# Fitting a minibinder to a surface of loops and helix

The surface our binder covers is mostly greasy: a helical stretch rich in leucine, neighbouring loops that offer prolines and a phenylalanine, and an arginine that adds a positive charge. It belongs to a Cellulomonas protein annotated as polyketide cyclase / dehydrase and lipid transport, and our sequence may be just one domain of it.

Here is the target: MSRPVVVARTVALPLGEAWATAVDPRNRPRWVPLVRTAVDGLPLGVGTRVTALLGPFTARGVPGLPDRQTVETFEPPQDGRPGRAVLVRTGPVLRGATTVEVAPAGAGASTVTWSEEVHLAGPLPVGLTSALLAPVVHLVVRRLPGGLGREAARRVRR

And here is the starting minibinder, 66 residues in three helices: PTIPEMLRDAGAEALELLIELFEDPDDPELFAAANRAFAKLKRIARDNGYPSLERQIEIIRKAMLG

Backbone model:
Amino acid sequence: MSRPVVVARTVALPLGEAWATAVDPRNRPRWVPLVRTAVDGLPLGVGTRVTALLGPFTARGVPGLPDRQTVETFEPPQDGRPGRAVLVRTGPVLRGATTVEVAPAGAGASTVTWSEEVHLAGPLPVGLTSALLAPVVHLVVRRLPGGLGREAARRVRR
Amino acid sequence: PTIPEMLRDAGAEALELLIELFEDPDDPELFAAANRAFAKLKRIARDNGYPSLERQIEIIRKAMLG
């Protein structure tokens, strides 16, 4: 059984704006060190491929660890209903899924929830490698709420 | 400590050092410390009978540190 890491933040953004900000993987590098991202096309939707490169030296020619994902679910918010996206990790080393949910929180605010599950490709049990990686994933993912909060503050001041 | 606890602790140490190294990439002591943390993680995997994990750790180290 996999062990996802879940973090959340409420921001003073309307639902559509919170969704657009939170779901776009190109925003992650500003919020999480070690990450660079590329997407294979816009607009984002089911089947879009996202490549993250992980590492401290990617700007210096060290390639970074690829974390390849495909968008499996992409349900933008409509009529005040929450939005939900699921990106599935396809390897080569990292497997799992990222879920982003964005829900109304009243008074023009929205709550963004990230659920990140990471385990290793290969023959070891998914539950074991997921449990081993969960504290490490938390160390990285804990930066997402702060990053979104700073982004939201910039948008409100406009 | 149990084997899973040892792997988690060593993995967290390695990742924390990578984050510090991203913020200060010219620090040779951080670079050396990160390599030692990965070496420790690999040794734990090897010594406890996880050769596939040992190989994956080396792939990760090389991709991240060169």

Every structure and binding effect here is computed, not measured.

At the outset, the binder's first helix runs from target Leu132 to target Phe57. In the loop that follows, binder Asp26 forms a salt bridge with target Arg60, and the third helix lies against target Leu124, Val93 and Leu65. A script picks substitutions in the binder, each time working on the best design so far, which we call the baseline.

## Around the rim of the interface

We begin with proline 4 to glutamine and leucine 18 to arginine. What they produce is weaker predicted binding. Binder Pro4 only grazes target Leu128, and binder Leu18 has no steady partner. The new design cannot be placed reliably on the target, so contacts do not explain the loss.

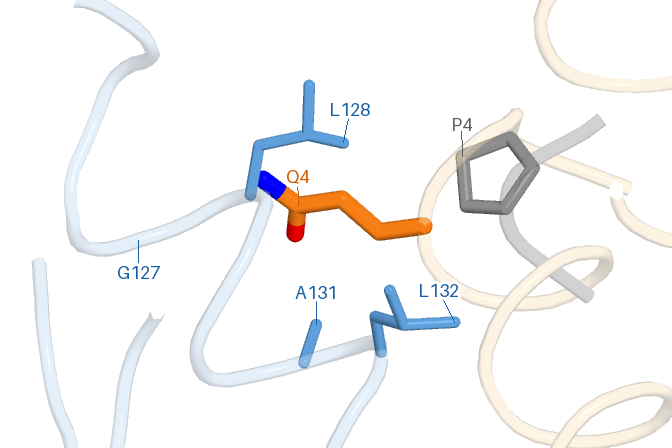
Proline 4 to glutamine near target Leu128 and Leu132, with the old side chain gray, the new one orange and the target's residues blue. Throughout, dashed lines are the polar contacts of just the one model drawn; only those that persist from model to model count as bonds in the text.

A note on proline 25 to leucine with alanine 63 to leucine: predicted affinity falls sharply. In the baseline, the proline rests on target Phe57, while the alanine touches target Leu65 and makes a backbone hydrogen bond with target Gly64. Leucine may loosen the loop or crowd the alanine's site, but without a trustworthy pose that is conjecture.

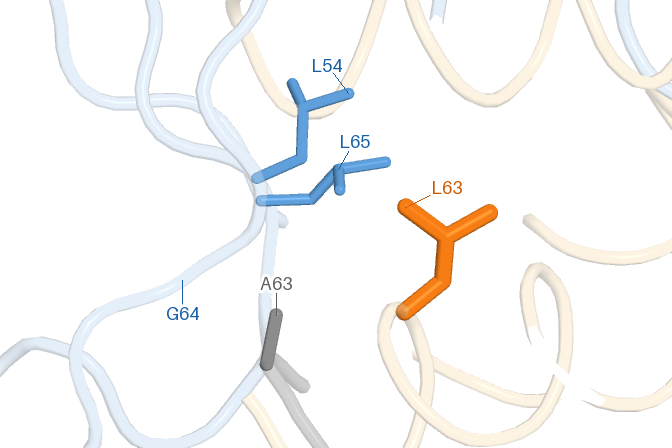
Alanine 63 to leucine, laid onto the baseline's pose, beside target Leu54, Gly64 and Leu65.

The bottom line on glutamate 16 to isoleucine, isoleucine 60 to alanine and lysine 62 to leucine is much poorer predicted binding. Of the original residues, only Ile60 sits firmly on the target, against its Leu65 and Val93. Shortening that hydrophobic side chain is the likeliest cost, though no dependable pose emerges to show it.

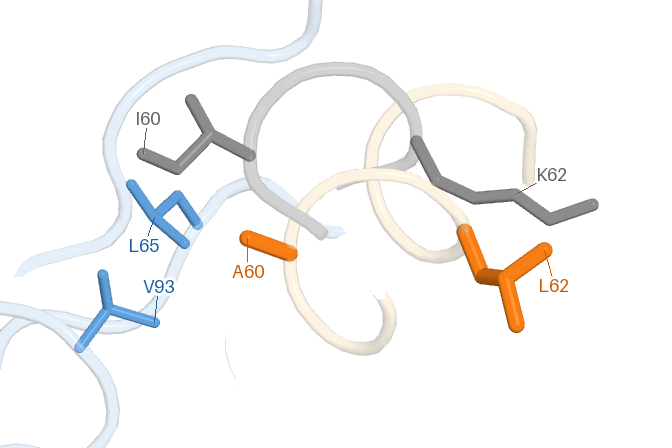
Isoleucine 60 to alanine and lysine 62 to leucine, with target Leu65 and Val93.

## The target's helix and the loop before it

Should we change glycine 11 to serine and serine 52 to methionine, recognition of the target is predicted to improve greatly. Binder Ser52 hardly reaches target Pro123, whereas the longer, nonpolar methionine settles against its ring. Binder Ser11 brushes target Val136 and may steady the first helix better than glycine. Contacts also change elsewhere, with binder Ile19 trading target Leu139 for Pro33. Either substitution could be responsible, and both enter the baseline.

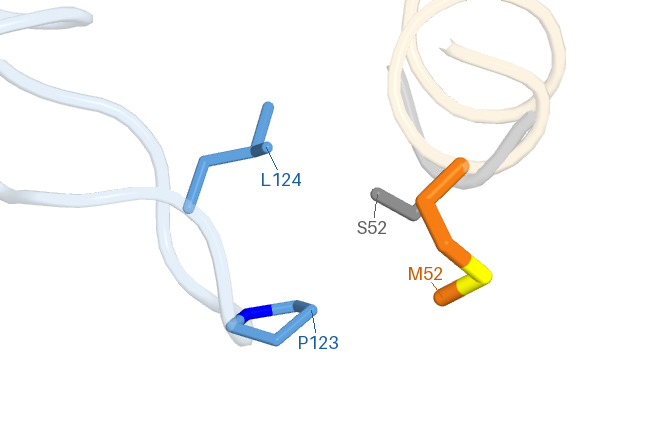
Serine 52 to methionine beside target Pro123 and Leu124.

With isoleucine 3 to valine, arginine 8 to serine and phenylalanine 22 to glycine, the modelled binder appears to hold the target much more tightly. Binder Arg8 lies across target Leu132 and Pro135; serine instead hydrogen-bonds to the backbone of target Ala131. Binder Val3 and Leu7 now meet target Leu128, and binder Ser11 bonds to the backbone of target Leu132.

Meanwhile, glycine gives up the phenylalanine's packing against target Pro33, Leu34, Pro56 and Ala59. Smaller side chains plausibly let the first helix seat more closely, though we cannot divide the credit. All three substitutions are carried forward.

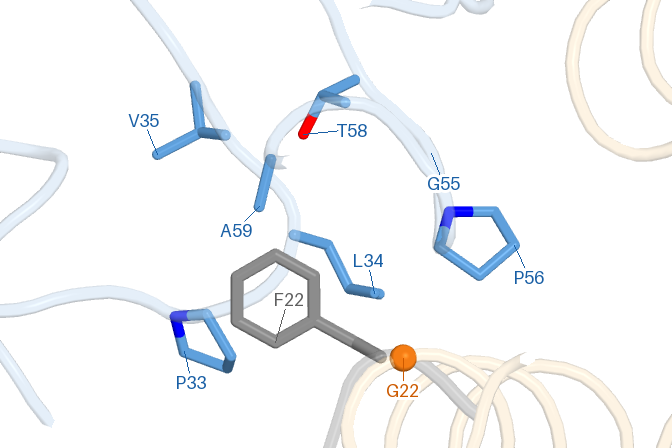
Phenylalanine 22 to glycine among target Pro33, Leu34, Pro56 and Ala59.

## The Phe57 loop and the Leu128 patch

What leucine 21 to glutamate, tyrosine 50 to phenylalanine and alanine 63 to arginine produce is far weaker computed binding. The binder adopts a different pose. Its residue 21 leaves target Pro56 and Phe57 for a salt bridge with target Arg150, its residue 50 moves from target Leu128 to Pro123 and Leu124, and its new arginine bonds to target Gly64. These contacts apparently cannot replace the old hydrophobic fit.

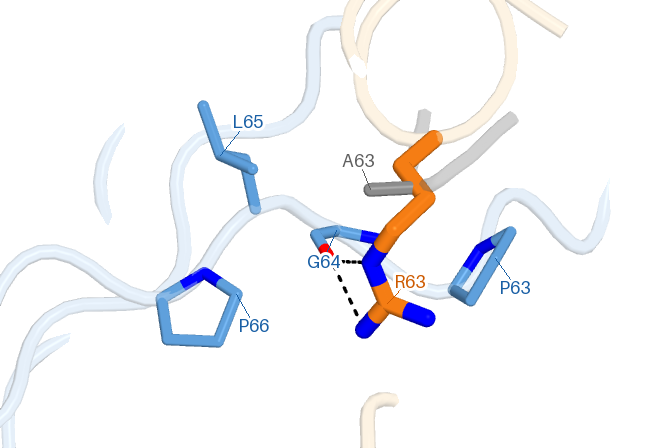
Alanine 63 to arginine beside target Pro63, Gly64, Leu65 and Pro66.

A note on leucine 7 to tyrosine with aspartate 26 to tyrosine: the pair weakens predicted affinity. Binder Leu7 spans target Leu128 and Leu132, but tyrosine keeps only Leu132, and binder Ser8 loses its hydrogen bond. At binder position 26, an uncharged ring cannot maintain the salt bridge to target Arg60. Either loss could matter.

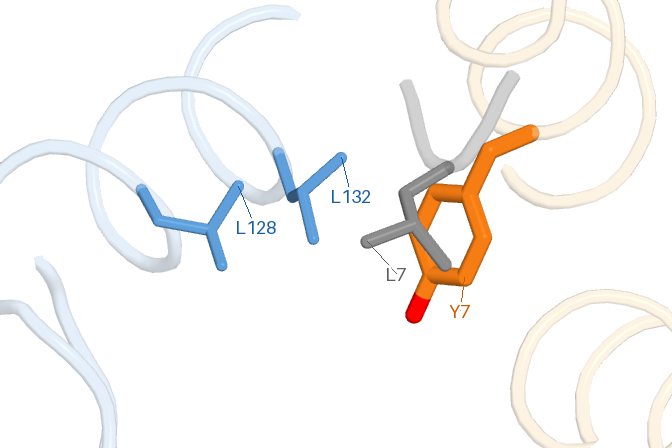
Leucine 7 to tyrosine with target Leu128 and Leu132.

For glycine 22 to isoleucine with proline 25 to aspartate, the bottom line is predicted binding that hardly changes. Isoleucine adds packing against target Leu34 and Pro56, while the salt bridge to target Arg60 passes from binder Asp26 to Asp25. This suggests that either position can supply the negative charge. We keep the existing baseline.

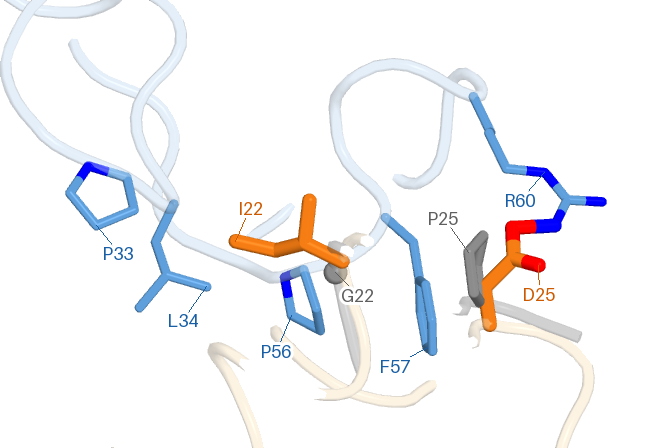
Proline 25 to aspartate and glycine 22 to isoleucine, with target Leu34, Pro56, Phe57 and Arg60.

Should we change leucine 21 to glutamate, proline 25 to asparagine and aspartate 26 to isoleucine, recognition is expected to deteriorate badly. The pose shifts. Glutamate keeps target Phe57 but loses Pro56, asparagine finds no lasting contact, and isoleucine only skims target Arg60. This time nothing takes over the salt bridge, which probably compounds the lost packing.

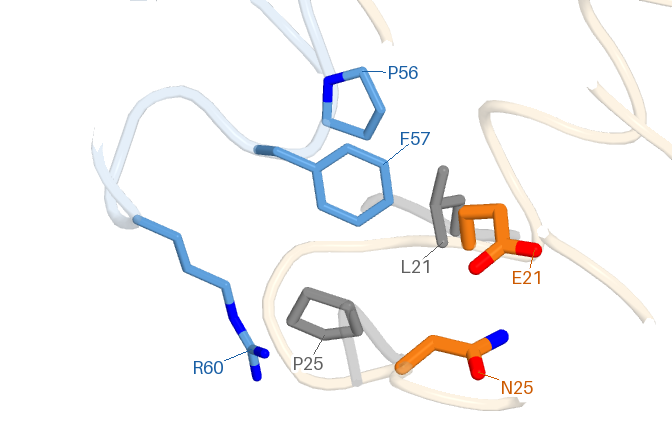
Proline 25 to asparagine and leucine 21 to glutamate, with target Pro56, Phe57 and Arg60.

## Along the binder's first and third helices

With serine 11 to glycine, glutamine 56 to methionine and alanine 63 to phenylalanine, the binder is predicted to bind less tightly. Phenylalanine reaches beyond target Leu65 to Pro66 and Val93. However, glycine and methionine lack the polar groups that bond to the target backbone at Leu132 and Ala121. The pose shifts, and the first helix lets go of target Leu128.

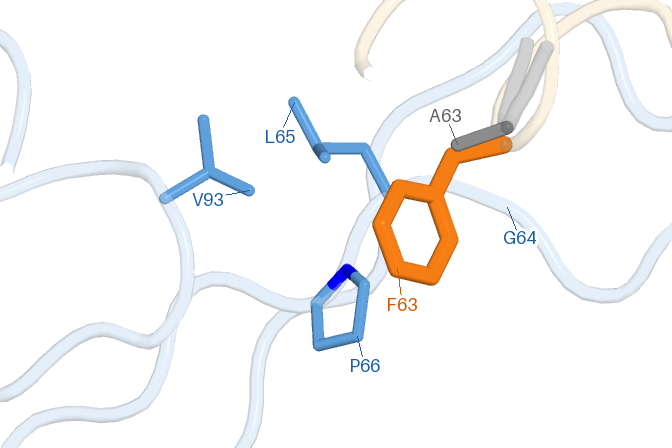
Alanine 63 to phenylalanine among target Gly64, Leu65, Pro66 and Val93.

What we get from isoleucine 19 to valine, phenylalanine 31 to isoleucine and leucine 65 to aspartate is much weaker predicted binding. In the baseline, binder Ile19 covers target Pro33 and Leu34, binder Phe31 meets target Phe57, and the binder's own Leu65 sits at that ring's fringe. Trimming side chains and adding charge may spoil this greasy patch, but the design's placement is too uncertain to tell.

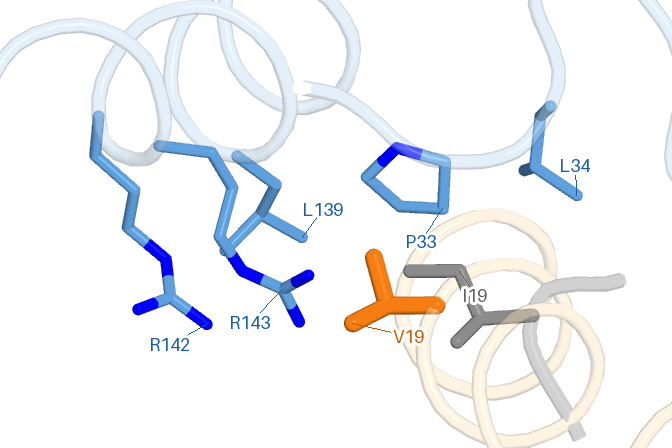
Isoleucine 19 to valine near target Pro33, Leu34 and Leu139.

A note on serine 8 to proline with alanine 12 to leucine: computed affinity drops. Leucine extends the alanine's contact with target Pro135 to Val136 and Leu139. Proline leans on target Leu132 but has no hydroxyl to offer target Ala131, and binder Ser11 loses its hydrogen bond too. The added packing seems not to cover the loss.

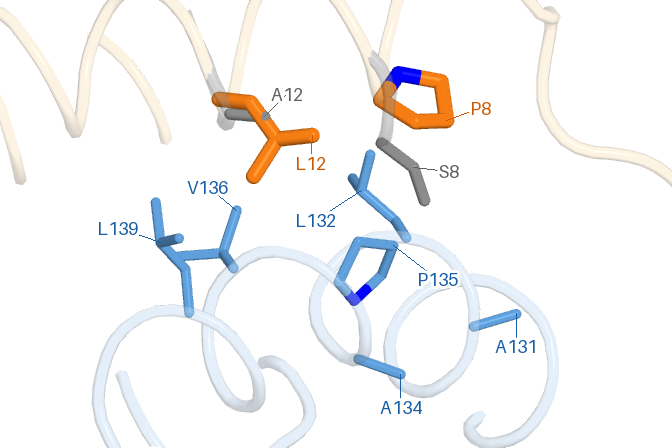
Alanine 12 to leucine and serine 8 to proline, with target Ala131, Leu132, Pro135, Val136 and Leu139.

The bottom line on serine 8 to leucine, glutamine 56 to valine and methionine 64 to threonine is far poorer predicted binding. Leucine and valine touch the target but forfeit the hydrogen bonds to its Ala131 and Ala121. Threonine, shorter than methionine, gains target Pro56 but loses Leu54 and Leu65. The pose shifts, and all three may contribute.

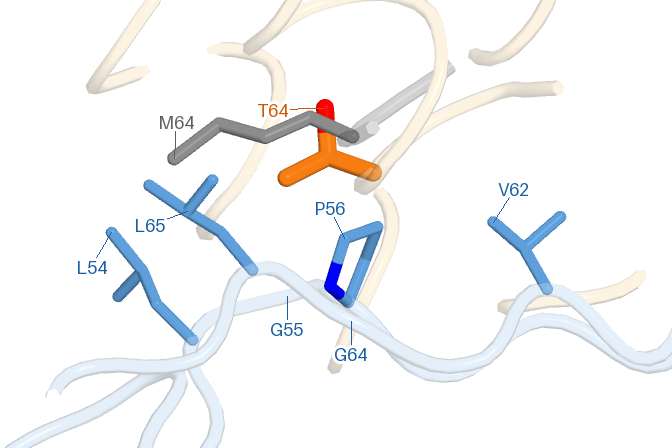
Methionine 64 to threonine among target Leu54, Gly55, Pro56 and Leu65.

Should we change serine 11 to tyrosine, leucine 53 to glutamine and alanine 63 to threonine, predicted recognition deteriorates steeply. The bulky tyrosine meets target Leu133 and Val136 in place of the serine's bond to Leu132. Polar glutamine keeps target Leu124 but loses Leu128. Threonine retains target Leu65, so suspicion falls mainly on the first two substitutions.

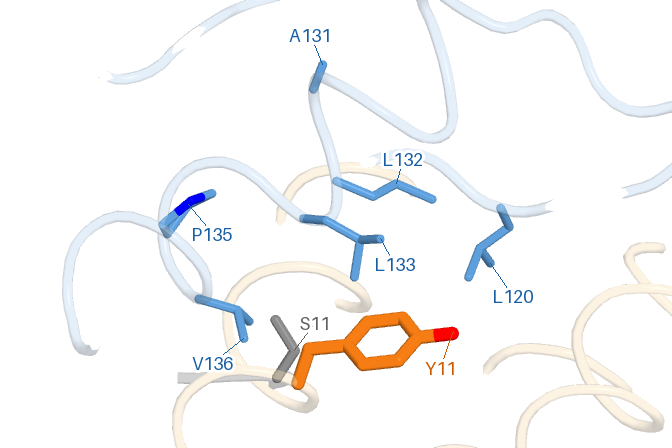
Serine 11 to tyrosine near target Leu132, Leu133, Pro135 and Val136.

## Target Ala131 and the surrounding patches

With serine 8 to alanine, serine 11 to alanine and leucine 65 to methionine, the modelled binder appears to hold on less tightly. Binder residue 65 is marginal either way, making this our clearest look at the serine hydroxyls. Their hydrogen bonds vanish, and binder Val3 and Leu7 leave target Leu128. Being small, it seems, is not enough.

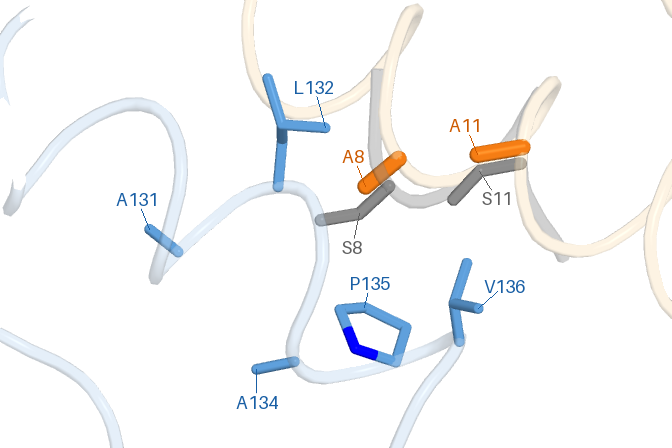
Serine 8 to alanine and serine 11 to alanine, with target Ala131, Leu132, Pro135 and Val136.

What serine 8 to threonine, glycine 22 to aspartate and methionine 64 to phenylalanine produce is weaker predicted binding. Phenylalanine keeps the methionine's partners, and aspartate gains a hydrogen bond to the backbone of target Leu34. Threonine bonds to target Leu132 instead of Ala131, while binder Ser11 loses its bond there. Even this similar side chain may nudge the helix out of position.

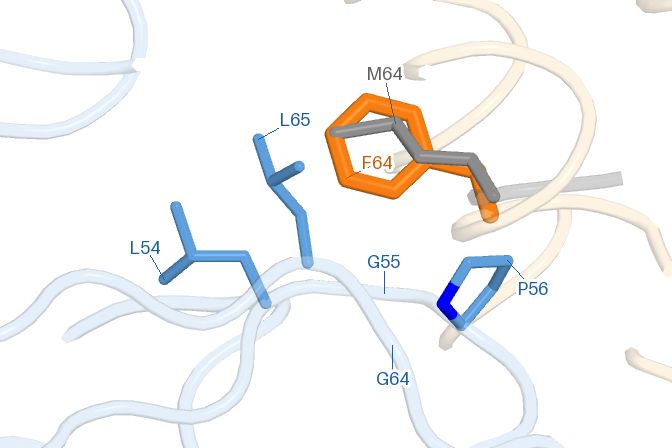
Methionine 64 to phenylalanine among target Leu54, Gly55 and Leu65.

A note on serine 8 to leucine with leucine 53 to valine: expected affinity is greatly weakened. The new leucine exchanges the bond to target Ala131 for contact with Pro135. Valine scarcely reaches target Leu124 and misses Leu128, which the first helix also releases. That hydrophobic patch probably suffers from both sides.

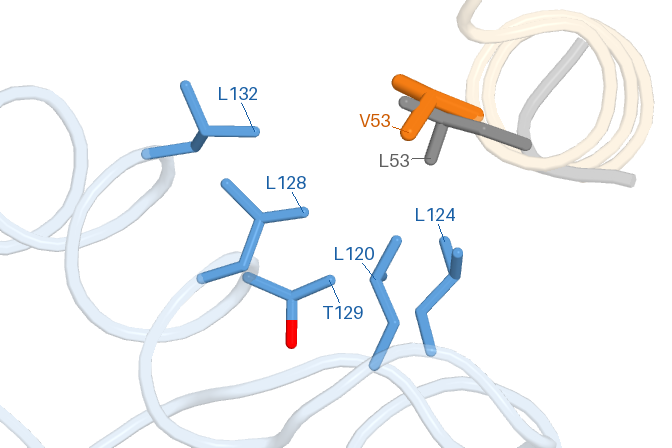
Leucine 53 to valine near target Leu120, Leu124, Leu128 and Leu132.

For leucine 7 to tyrosine, serine 8 to arginine and proline 25 to glutamine, the bottom line is much poorer computed binding. Glutamine preserves the proline's contacts and adds a hydrogen bond to the backbone of target Pro56. But tyrosine loses target Leu128, and binder positions 8 and 11 no longer bond to the target backbone, which points toward the first helix as the cause.

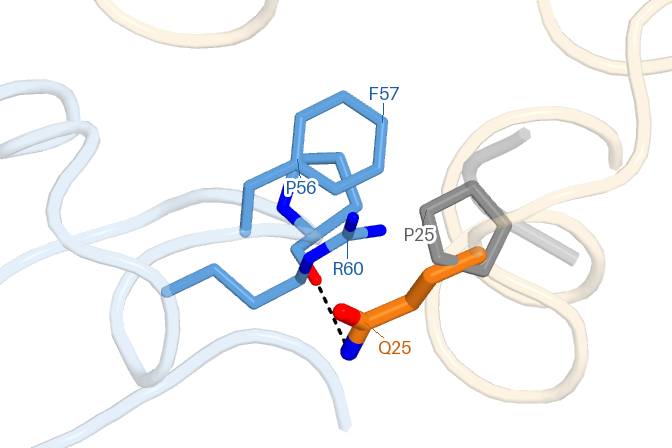
Proline 25 to glutamine beside target Pro56, Phe57 and Arg60.

## The interface as a whole

The best design is the fifth, predicted to bind far better than the start and with a confidently modelled interface. It carries isoleucine 3 to valine, arginine 8 to serine, glycine 11 to serine, phenylalanine 22 to glycine and serine 52 to methionine.

Here is its sequence: PTVPEMLSDASAEALELLIELGEDPDDPELFAAANRAFAKLKRIARDNGYPMLERQIEIIRKAMLG

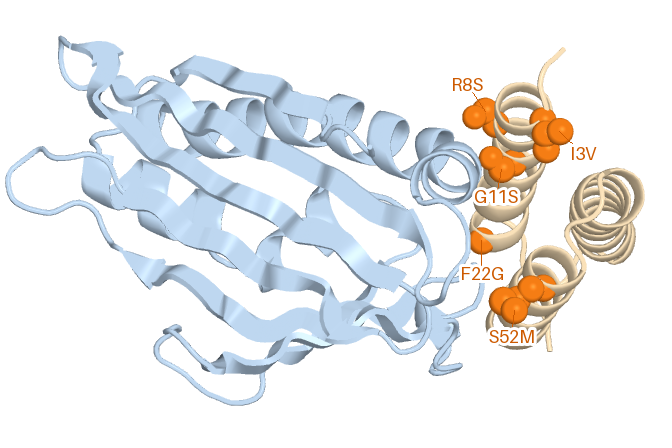
The whole final complex, with the target pale blue, the binder pale orange and the side chains that differ from the start as orange spheres.

So what does this target want? Bearing in mind that no substitution is tested alone, the predictions favor serines at binder positions 8 and 11, bonded to the target backbone at Ala131 and Leu132, with binder Val3, Pro4 and Leu7 gathered around target Leu128.

On the third helix, they favor hydrophobic side chains with enough reach: binder Met52 and Leu53 around target Leu124, and binder Ile60 and Met64 around target Leu65. Between them, binder Gln56 bonds to the backbone of target Ala121. Near target Phe57, they favor nonpolar residues at binder positions 21 and 31, plus an aspartate in the loop for target Arg60. Binder position 22 appears able to do without a side chain.

The predictions argue against replacing either serine, shortening the third helix's hydrophobic residues, putting glutamate at binder position 21 or enlarging binder Ala63. Above all, they disfavor extra contacts that come at the price of the first helix's hold on target Leu128 and the backbone beside it.